Side-chain edits in an antibody Fv modelled against a UPF0033 protein

The target is a UPF0033 domain-containing protein from Pseudomonadota: MSRSNARTERGRRWYVGDRLHVDVRGLPCPEPLVAVLRLIDGGEAGDGLTALVSQEPLLLYPELDARGWRHRMVTPAADMPLRDGEVLLEIQRGPA

The starting binder is an antibody Fv, a pair of heavy-chain and light-chain variable domains: VH: QVQLVQSGAEVKKPGSSVKVSCKASGYTFTREPISWVRQAPGQGLEWMGRIFPNHGNANYAQKFQGRVTITADKSTSTAYMELSSLRSEDTAVYYCARLRFSREDRSKSIYWGQGTTVTVSS VL: QSVLTQPPSASGTPGQRVTISCSGSSSYSEHSDINWYQQLPGTAPKLLIYDDDERPRGVPDRFSGSKSGTSASLAISGLQSEDEADYYCAATDVLLRIEVFGGGIKLTVL

A model of the two together, with the target as the first chain:
Amino acid sequence: MSRSNARTERGRRWYVGDRLHVDVRGLPCPEPLVAVLRLIDGGEAGDGLTALVSQEPLLLYPELDARGWRHRMVTPAADMPLRDGEVLLEIQRGPA
Amino acid sequence: QVQLVQSGAEVKKPGSSVKVSCKASGYTFTREPISWVRQAPGQGLEWMGRIFPNHGNANYAQKFQGRVTITADKSTSTAYMELSSLRSEDTAVYYCARLRFSREDRSKSIYWGQGTTVTVSS
Amino acid sequence: QSVLTQPPSASGTPGQRVTISCSGSSSYSEHSDINWYQQLPGTAPKLLIYDDDERPRGVPDRFSGSKSGTSASLAISGLQSEDEADYYCAATDVLLRIEVFGGGIKLTVL
């Protein structure tokens, strides 16, 4: 349980089943991109992850393309509304 | 059980090219990038670049941009590094490496090839 | 122009705690993860520490990593003669899609 506060720049992480989730809202640029790409490049994301981001992360998309990954924005459940501009992304390895 | 097996030692003349192979086994080749790292005698490690085999995209260290080409053959699970316009200072051991964990690995390990000695002499 | 700088050598005696350092430019150290590698003579490098302070399976807990600002450290407690090796820090920059190795430090166990 004693995760260091230095890990706060990397967002909160948890699993729902086998799917990794990361909340990078509130992190200063470029830390949201870094956090997501580290999970992908480090192998922790497996075949996919779900990311909660303060705004549509347009700069992330070329990095996903370079790695052969895809994304889509997902509408969250009504009982967990996002603030204005926040997005929920499903990010997964593309077949090609 | 993950292995990276490299081609054998090479002796080259200045101005020529060398192409080193790296055959991967024990994991899904197309899911993880392969890096190339070299080490000159008595010197440190030097990252040259990497390839994502699923799409064939490669990234290179600035020092090697324009001289190095990294490719992958998905059908043989083999990565290649070609270094052109060889000079004596390119004499080194060249390693391929999977420097990232794979989610298929239970042990969270990285793997290095055995190294390929390239000697550039006149 | 970012470079990871390590002192060229360090030494210690068996049982001692040694700390070896790695410093970089702000662009690598602030946004990058630091890995540490051990290289014994004639062998490929072995990962000791990843993500600044995480140990892979099979690495003894007497090896520990830390990072503060643009500096990273590898600490080895309970120094043993088999710890005599070259040690490299490395930084990964996921935005530039590159890796950088430090110049290496030769650790001698006296």

The site centres on two helical stretches of the target. One carries hydrophobic Leu33, Val34 and Leu37, then charged Arg38 and Asp41, and leads into a loop through Gly42 and Gly43. The other presents Glu63, Ala66 and Arg67. Target Arg10, in a loop, and Arg93, on a strand, extend the surface.

All structures and binding outcomes here are computed predictions, and none comes from an experiment. Residues are numbered sequentially along each chain, not by an antibody scheme. Each variant is built on and compared with the parent, the best design so far.

The first variant is heavy-chain Arg103→Phe + light-chain Leu95→Tyr. In the parent, Arg103 in CDR-H3 rests on target Gly46, and Leu95 in CDR-L3 sits against target Pro30, Leu33 and Val34. Predicted binding after these edits is far weaker. The Fv cannot be placed reliably, so there are no new contacts to read. Tyrosine may fit leucine's hydrophobic patch poorly, but either edit could be responsible.

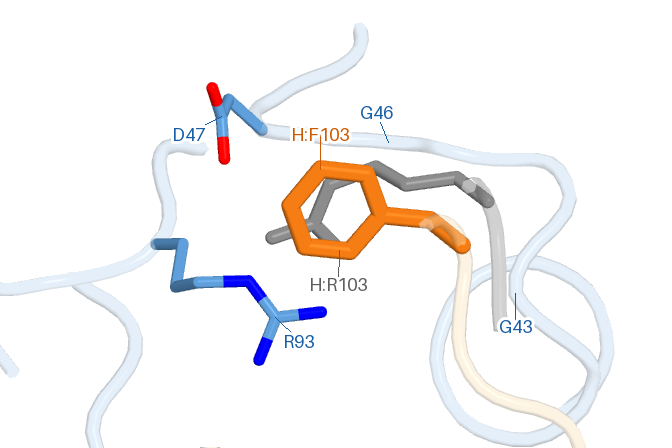
Heavy-chain Arg103→Phe, with the old side chain in gray, the new one in orange, and target Gly43, Gly46, Asp47 and Arg93 in blue. Throughout, dashed lines are the polar contacts of just the one model drawn; only those that persist from model to model count as bonds in the text.

Next comes heavy-chain Asn54→Glu + light-chain Glu30→Lys + light-chain Arg97→Leu. Asn54 grazes target Arg67 and Gly68, Glu30 has no lasting contact, and Arg97 in CDR-L3 forms a salt bridge with target Glu63. After these edits, the binder is expected to bind far more loosely. Again no dependable pose emerges. Leucine cannot keep that salt bridge, which is a plausible cause, though all three edits alter charge.

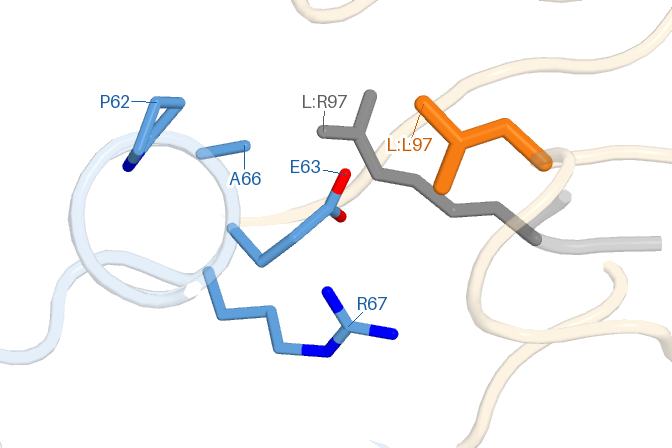
Light-chain Arg97→Leu beside target Glu63, Ala66 and Arg67.

In heavy-chain Phe101→Trp + light-chain Tyr28→Asn + light-chain Val94→Leu, the most engaged of the old residues is Val94 in CDR-L3. It touches target Val34, Leu37 and Arg38, and its backbone hydrogen-bonds to Arg67. Phe101 skims target Gly42 and Gly43, while Tyr28 has no steady partner. Bearing these edits, the binder has about the same predicted strength. Leu94 trades target Val34 for Asp41 and the other two positions engage no more than before, so there seems to be little net gain.

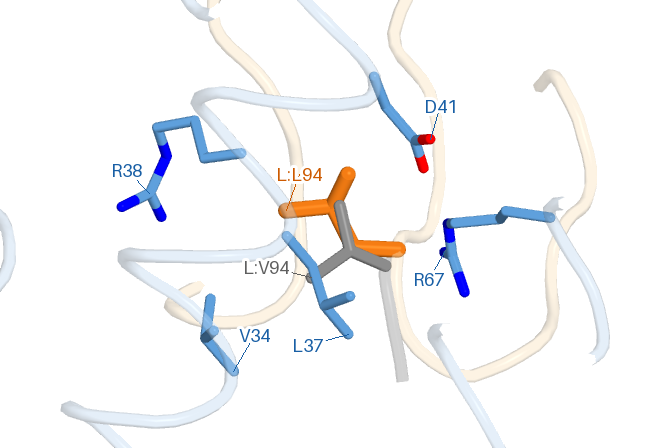
Light-chain Val94→Leu among target Val34, Leu37, Arg38, Asp41 and Arg67.

Light-chain Asp33→Thr changes a CDR-L1 residue that forms salt bridges with target Arg10 and Arg38. The edit is predicted to be a wash. Thr33 loses the bridges but still leans on Arg38, and light-chain Asp51 now pairs with Arg10, which may compensate.

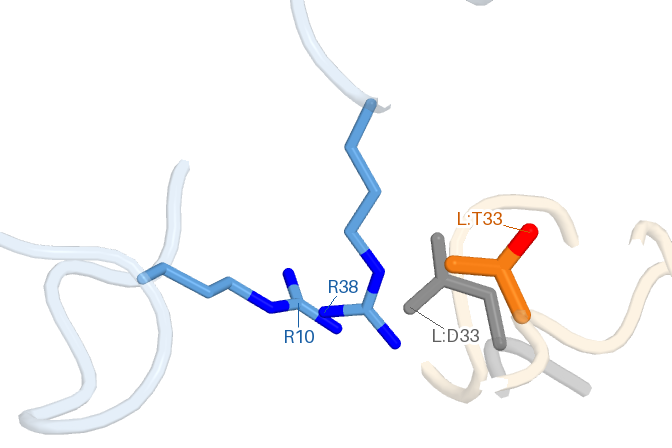
Light-chain Asp33→Thr with target Arg10 and Arg38.

Light-chain Val94→Tyr returns to the valine lying against target Val34, Leu37 and Arg38. Set against the parent, this variant is modelled as binding tighter, and it becomes the new parent. Tyr94 covers Leu37, Arg38 and Asp41 and keeps the backbone hydrogen bond to Arg67. Leucine reaches the same residues without an evident gain, so the benefit may lie in how a broad ring with a polar tip fits this partly greasy, partly charged surface.

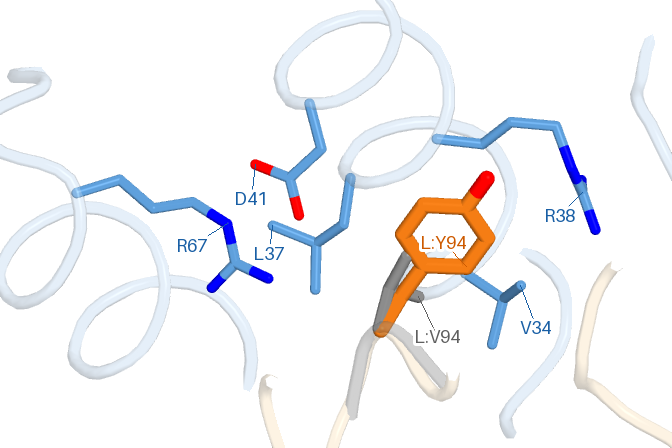
Light-chain Val94→Tyr among target Val34, Leu37, Arg38, Asp41 and Arg67.

Light-chain Asp33→Gln + light-chain Tyr50→Trp alters the partner of target Arg10 and Arg38, along with a framework tyrosine that makes no regular contact. Swap these in and the binder is predicted to end up much like the parent. Gln33 only brushes Arg38, while Trp50 meets target Gly42. The pose shifts, taking heavy-chain Arg31 from its bonds with target Asp47 and Arg93 toward Gly94 and Ala96. Gains and losses appear to cancel.

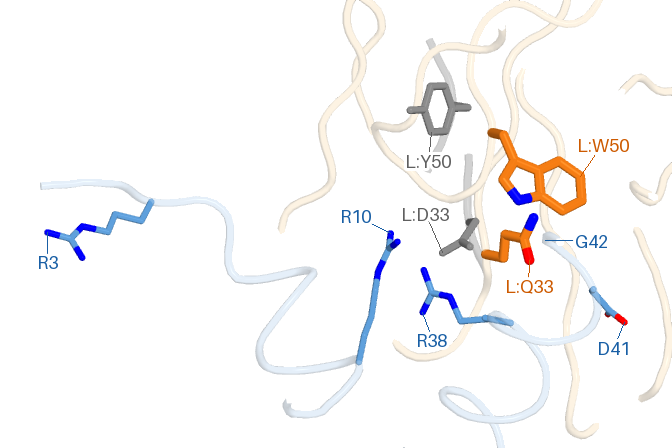
Light-chain Asp33→Gln + light-chain Tyr50→Trp near target Arg10, Arg38, Asp41 and Gly42.

The next variant is heavy-chain Phe52→Arg + heavy-chain Leu99→Pro. Phe52 in CDR-H2 lies against target Arg67, and Leu99 in CDR-H3 has no stable contact. Computed binding after these edits is far stronger, and both carry forward. Arg52 forms a salt bridge with target Asp41 while staying against Arg67 despite their shared charge. Pro99 lightly touches Asp41 and Gly42, and its loop finds new contacts: heavy-chain Phe101 with target Gly43 and Glu44, and heavy-chain Arg103 with target Tyr15. The bridge, a loop reshaped by proline, or both could explain the gain.

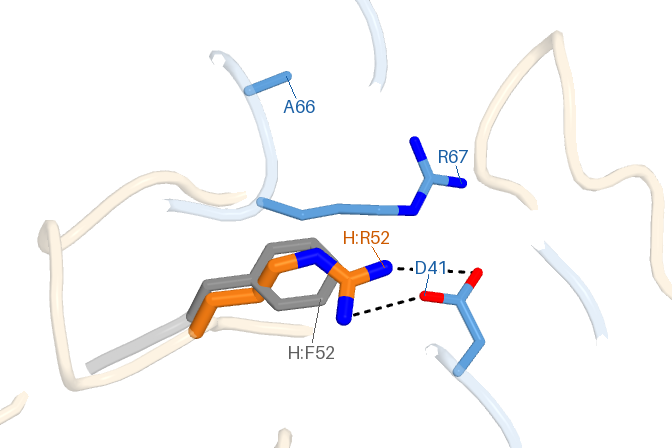
Heavy-chain Phe52→Arg with target Asp41, Ala66 and Arg67.

Light-chain Asp52→Ile + light-chain Tyr94→Glu replaces a CDR-L2 acid paired with target Arg10 and the ring spanning target Val34, Leu37, Arg38 and Asp41. After these edits, the binder is predicted to hold on far more loosely. Ile52 loses the salt bridge and hardly reaches Arg10. Glu94 gains a bridge to target Arg67 but puts negative charge beside Asp41. That repulsion, the missing ring and the lost Arg10 pairing may all contribute.

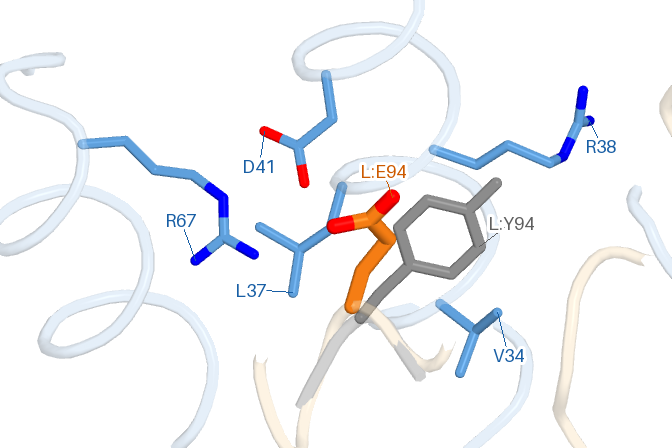
Light-chain Tyr94→Glu among target Val34, Leu37, Arg38, Asp41 and Arg67.

Heavy-chain Arg31→Glu reverses a charge in CDR-H1. The arginine pairs with target Asp47 but also presses against positively charged Arg93, to which its backbone hydrogen-bonds. With this edit, the binder's modelled strength is essentially unchanged. Glu31 keeps only the backbone bond, suggesting that the arginine side chain gives little net benefit.

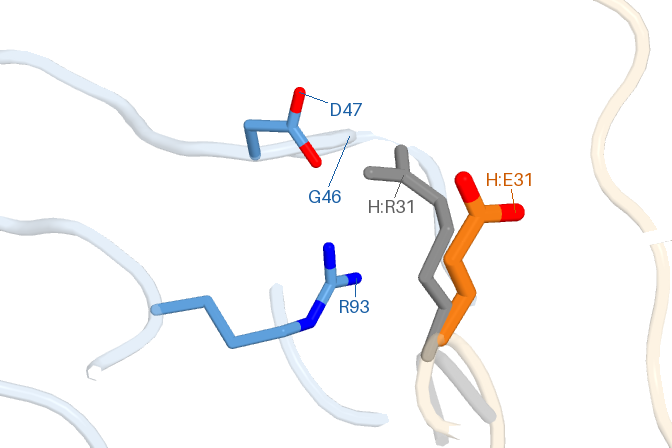
Heavy-chain Arg31→Glu near target Gly46, Asp47 and Arg93.

Heavy-chain Arg31→Ser + heavy-chain Arg52→Tyr + heavy-chain Lys108→Arg changes that same arginine, the salt-bridge partner of target Asp41, and a CDR-H3 lysine that just reaches target Gly42. The combination is a predicted improvement and becomes the parent. Ser31 keeps the backbone bond to Arg93, and Arg108 settles on Gly42. Tyr52 hydrogen-bonds to Asp41 and lies against both it and target Arg67. Removing positive charge from beside Arg67 and Arg93 while still engaging Asp41 may help, though no single edit can take the credit.

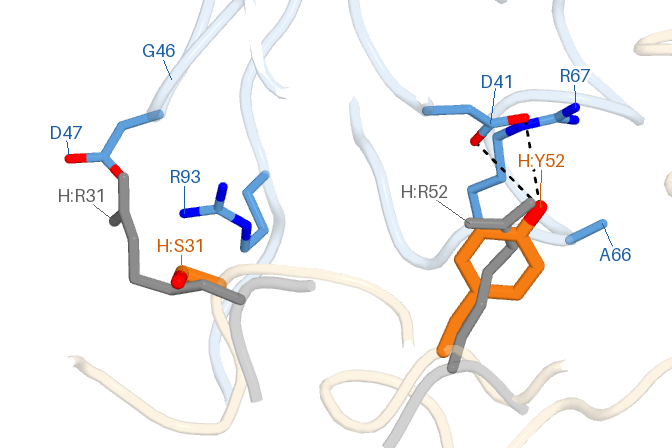
Heavy-chain Arg52→Tyr + heavy-chain Arg31→Ser with target Asp41, Asp47, Arg67 and Arg93.

In light-chain Pro56→Leu + light-chain Arg97→Trp, the proline has no persistent contact, whereas the arginine bridges to target Glu63 and rests on Ala66 and Arg67. Compared with the parent, the variant is computed to bind far more weakly. Leu56 stays off the interface, and Trp97 still touches Ala66 and Arg67 but has no charge to offer Glu63. As with leucine at position 97, the missing salt bridge is the leading suspect.

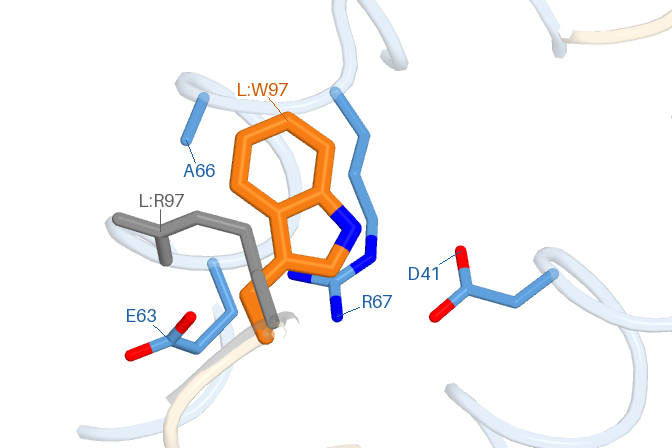
Light-chain Arg97→Trp beside target Asp41, Glu63, Ala66 and Arg67.

Then comes heavy-chain Glu32→His + heavy-chain Asn54→Gln. Glu32 grazes target Ile40, Gly43 and Arg93, while Asn54 hydrogen-bonds to the backbone of target Arg67 and Gly68 and touches Arg93. Make these swaps and the predicted result is a weaker binder. His32 sits on Gly43, and the longer Gln54 bonds instead to Arg93 and the backbone of target Gly94 and Pro95. Heavy-chain Ser31 loses its bond to Arg93, and contacts with target Ala96 drop away. The new bonds may be worth less than the arrangement they displace.

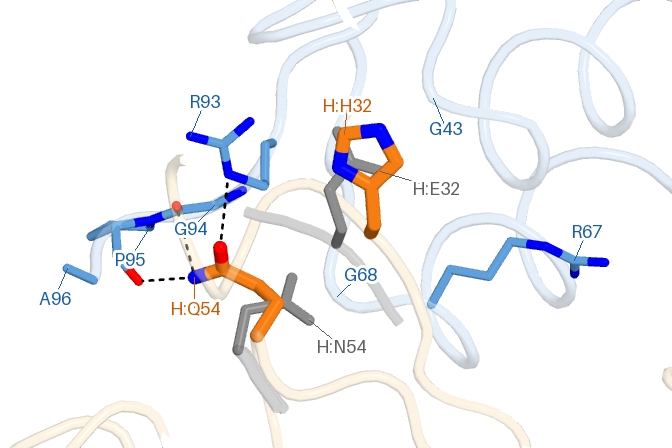
Heavy-chain Asn54→Gln + heavy-chain Glu32→His with target Gly43, Arg67, Gly68, Arg93, Gly94 and Pro95.

Heavy-chain Ser107→Asn + light-chain Asp52→Thr + light-chain Arg97→Lys changes a serine without steady contacts and the salt-bridge partners of target Arg10 and Glu63, respectively. Expected binding after these edits is weaker. Asn107 remains unengaged, Thr52 only skims Arg10, and Lys97 keeps the Glu63 bridge but gives up target Ala66. Losing the Arg10 bridge is a possible cause shared with light-chain Asp52→Ile, although lysine may also fit less fully than arginine.

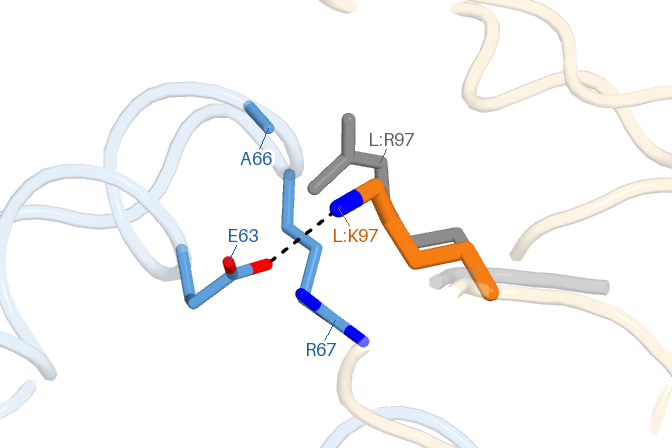
Light-chain Arg97→Lys beside target Glu63, Ala66 and Arg67.

Heavy-chain Phe101→Tyr + light-chain Ser29→Asp edits the ring lying on target Gly43 and Glu44 and a CDR-L1 serine with no regular partner. Afterward, the binder is predicted to bind about as before. Tyr101 touches the same residues and Asp29 finds no partner, so the added hydroxyl and charge seem to go unused.

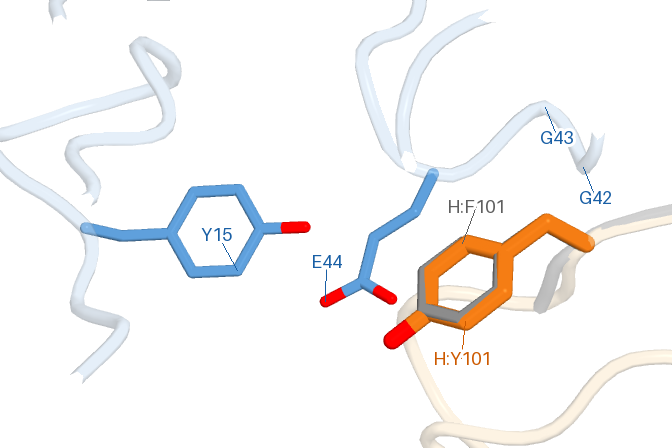
Heavy-chain Phe101→Tyr near target Tyr15, Gly42, Gly43 and Glu44.

Light-chain Tyr28→Ile replaces a CDR-L1 ring that makes no sustained contact. Bearing this edit, the binder is modelled as binding with roughly unchanged strength. Ile28 also stays clear of the target, which probably explains the position's tolerance.

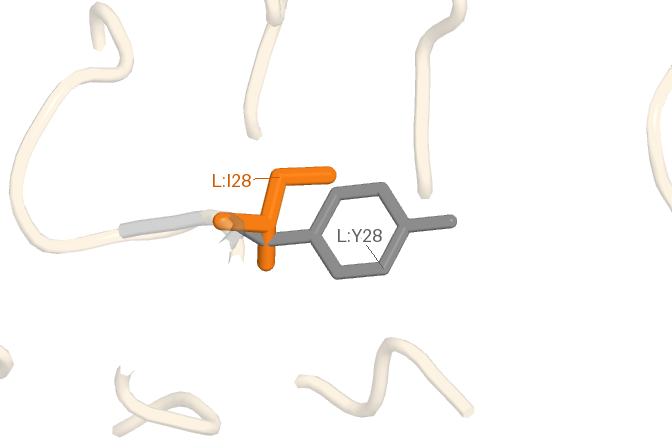
Light-chain Tyr28→Ile, with no target residue close enough to draw.

The best design overall differs from the start by heavy-chain Arg31→Ser + Phe52→Tyr + Leu99→Pro + Lys108→Arg, together with light-chain Val94→Tyr. Its interface is modelled with confidence, and its predicted binding is far stronger than the start's: VH: QVQLVQSGAEVKKPGSSVKVSCKASGYTFTSEPISWVRQAPGQGLEWMGRIYPNHGNANYAQKFQGRVTITADKSTSTAYMELSSLRSEDTAVYYCARPRFSREDRSRSIYWGQGTTVTVSS VL: QSVLTQPPSASGTPGQRVTISCSGSSSYSEHSDINWYQQLPGTAPKLLIYDDDERPRGVPDRFSGSKSGTSASLAISGLQSEDEADYYCAATDYLLRIEVFGGGIKLTVL

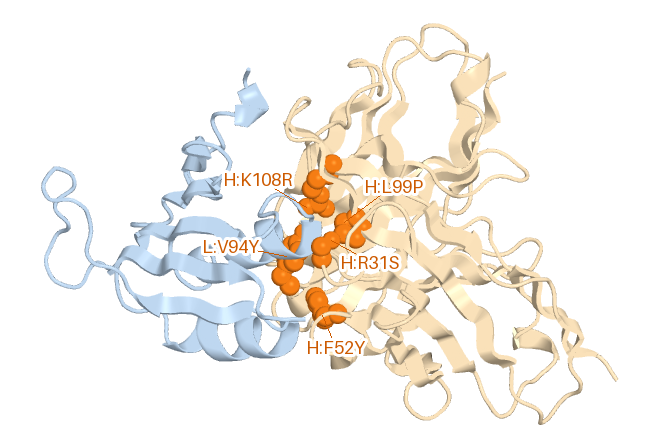
The whole final complex, with the target in pale blue, the binder in pale orange and side chains that differ from the start as orange spheres.

The predictions favor a binder that engages target Asp41 and Arg67 from both chains. That means tyrosine at light-chain 94, which also covers target Leu37 and Arg38, and a side chain at heavy-chain 52 that can bond to Asp41 while lying on Arg67, with tyrosine in the best combination. Around them, the favored design has light-chain Leu95 on the hydrophobic patch, a short amide at heavy-chain 54 for the target backbone, and heavy-chain Pro99, Arg108 and an aromatic residue at 101 along target Gly42 to Glu44.

They also favor arginine at light-chain 97 for target Glu63 and aspartate at light-chain 52 for target Arg10. Every variant replacing either has weaker predicted binding, though always with other edits present. By contrast, the salt bridges from heavy-chain 31 and light-chain 33 look dispensable, and light-chain 28 and 29 tolerate the changes tried. On the evidence of combined edits, the other things to avoid are an acid at light-chain 94 beside target Asp41, a bulky ring at light-chain 95, and a longer side chain at heavy-chain 54.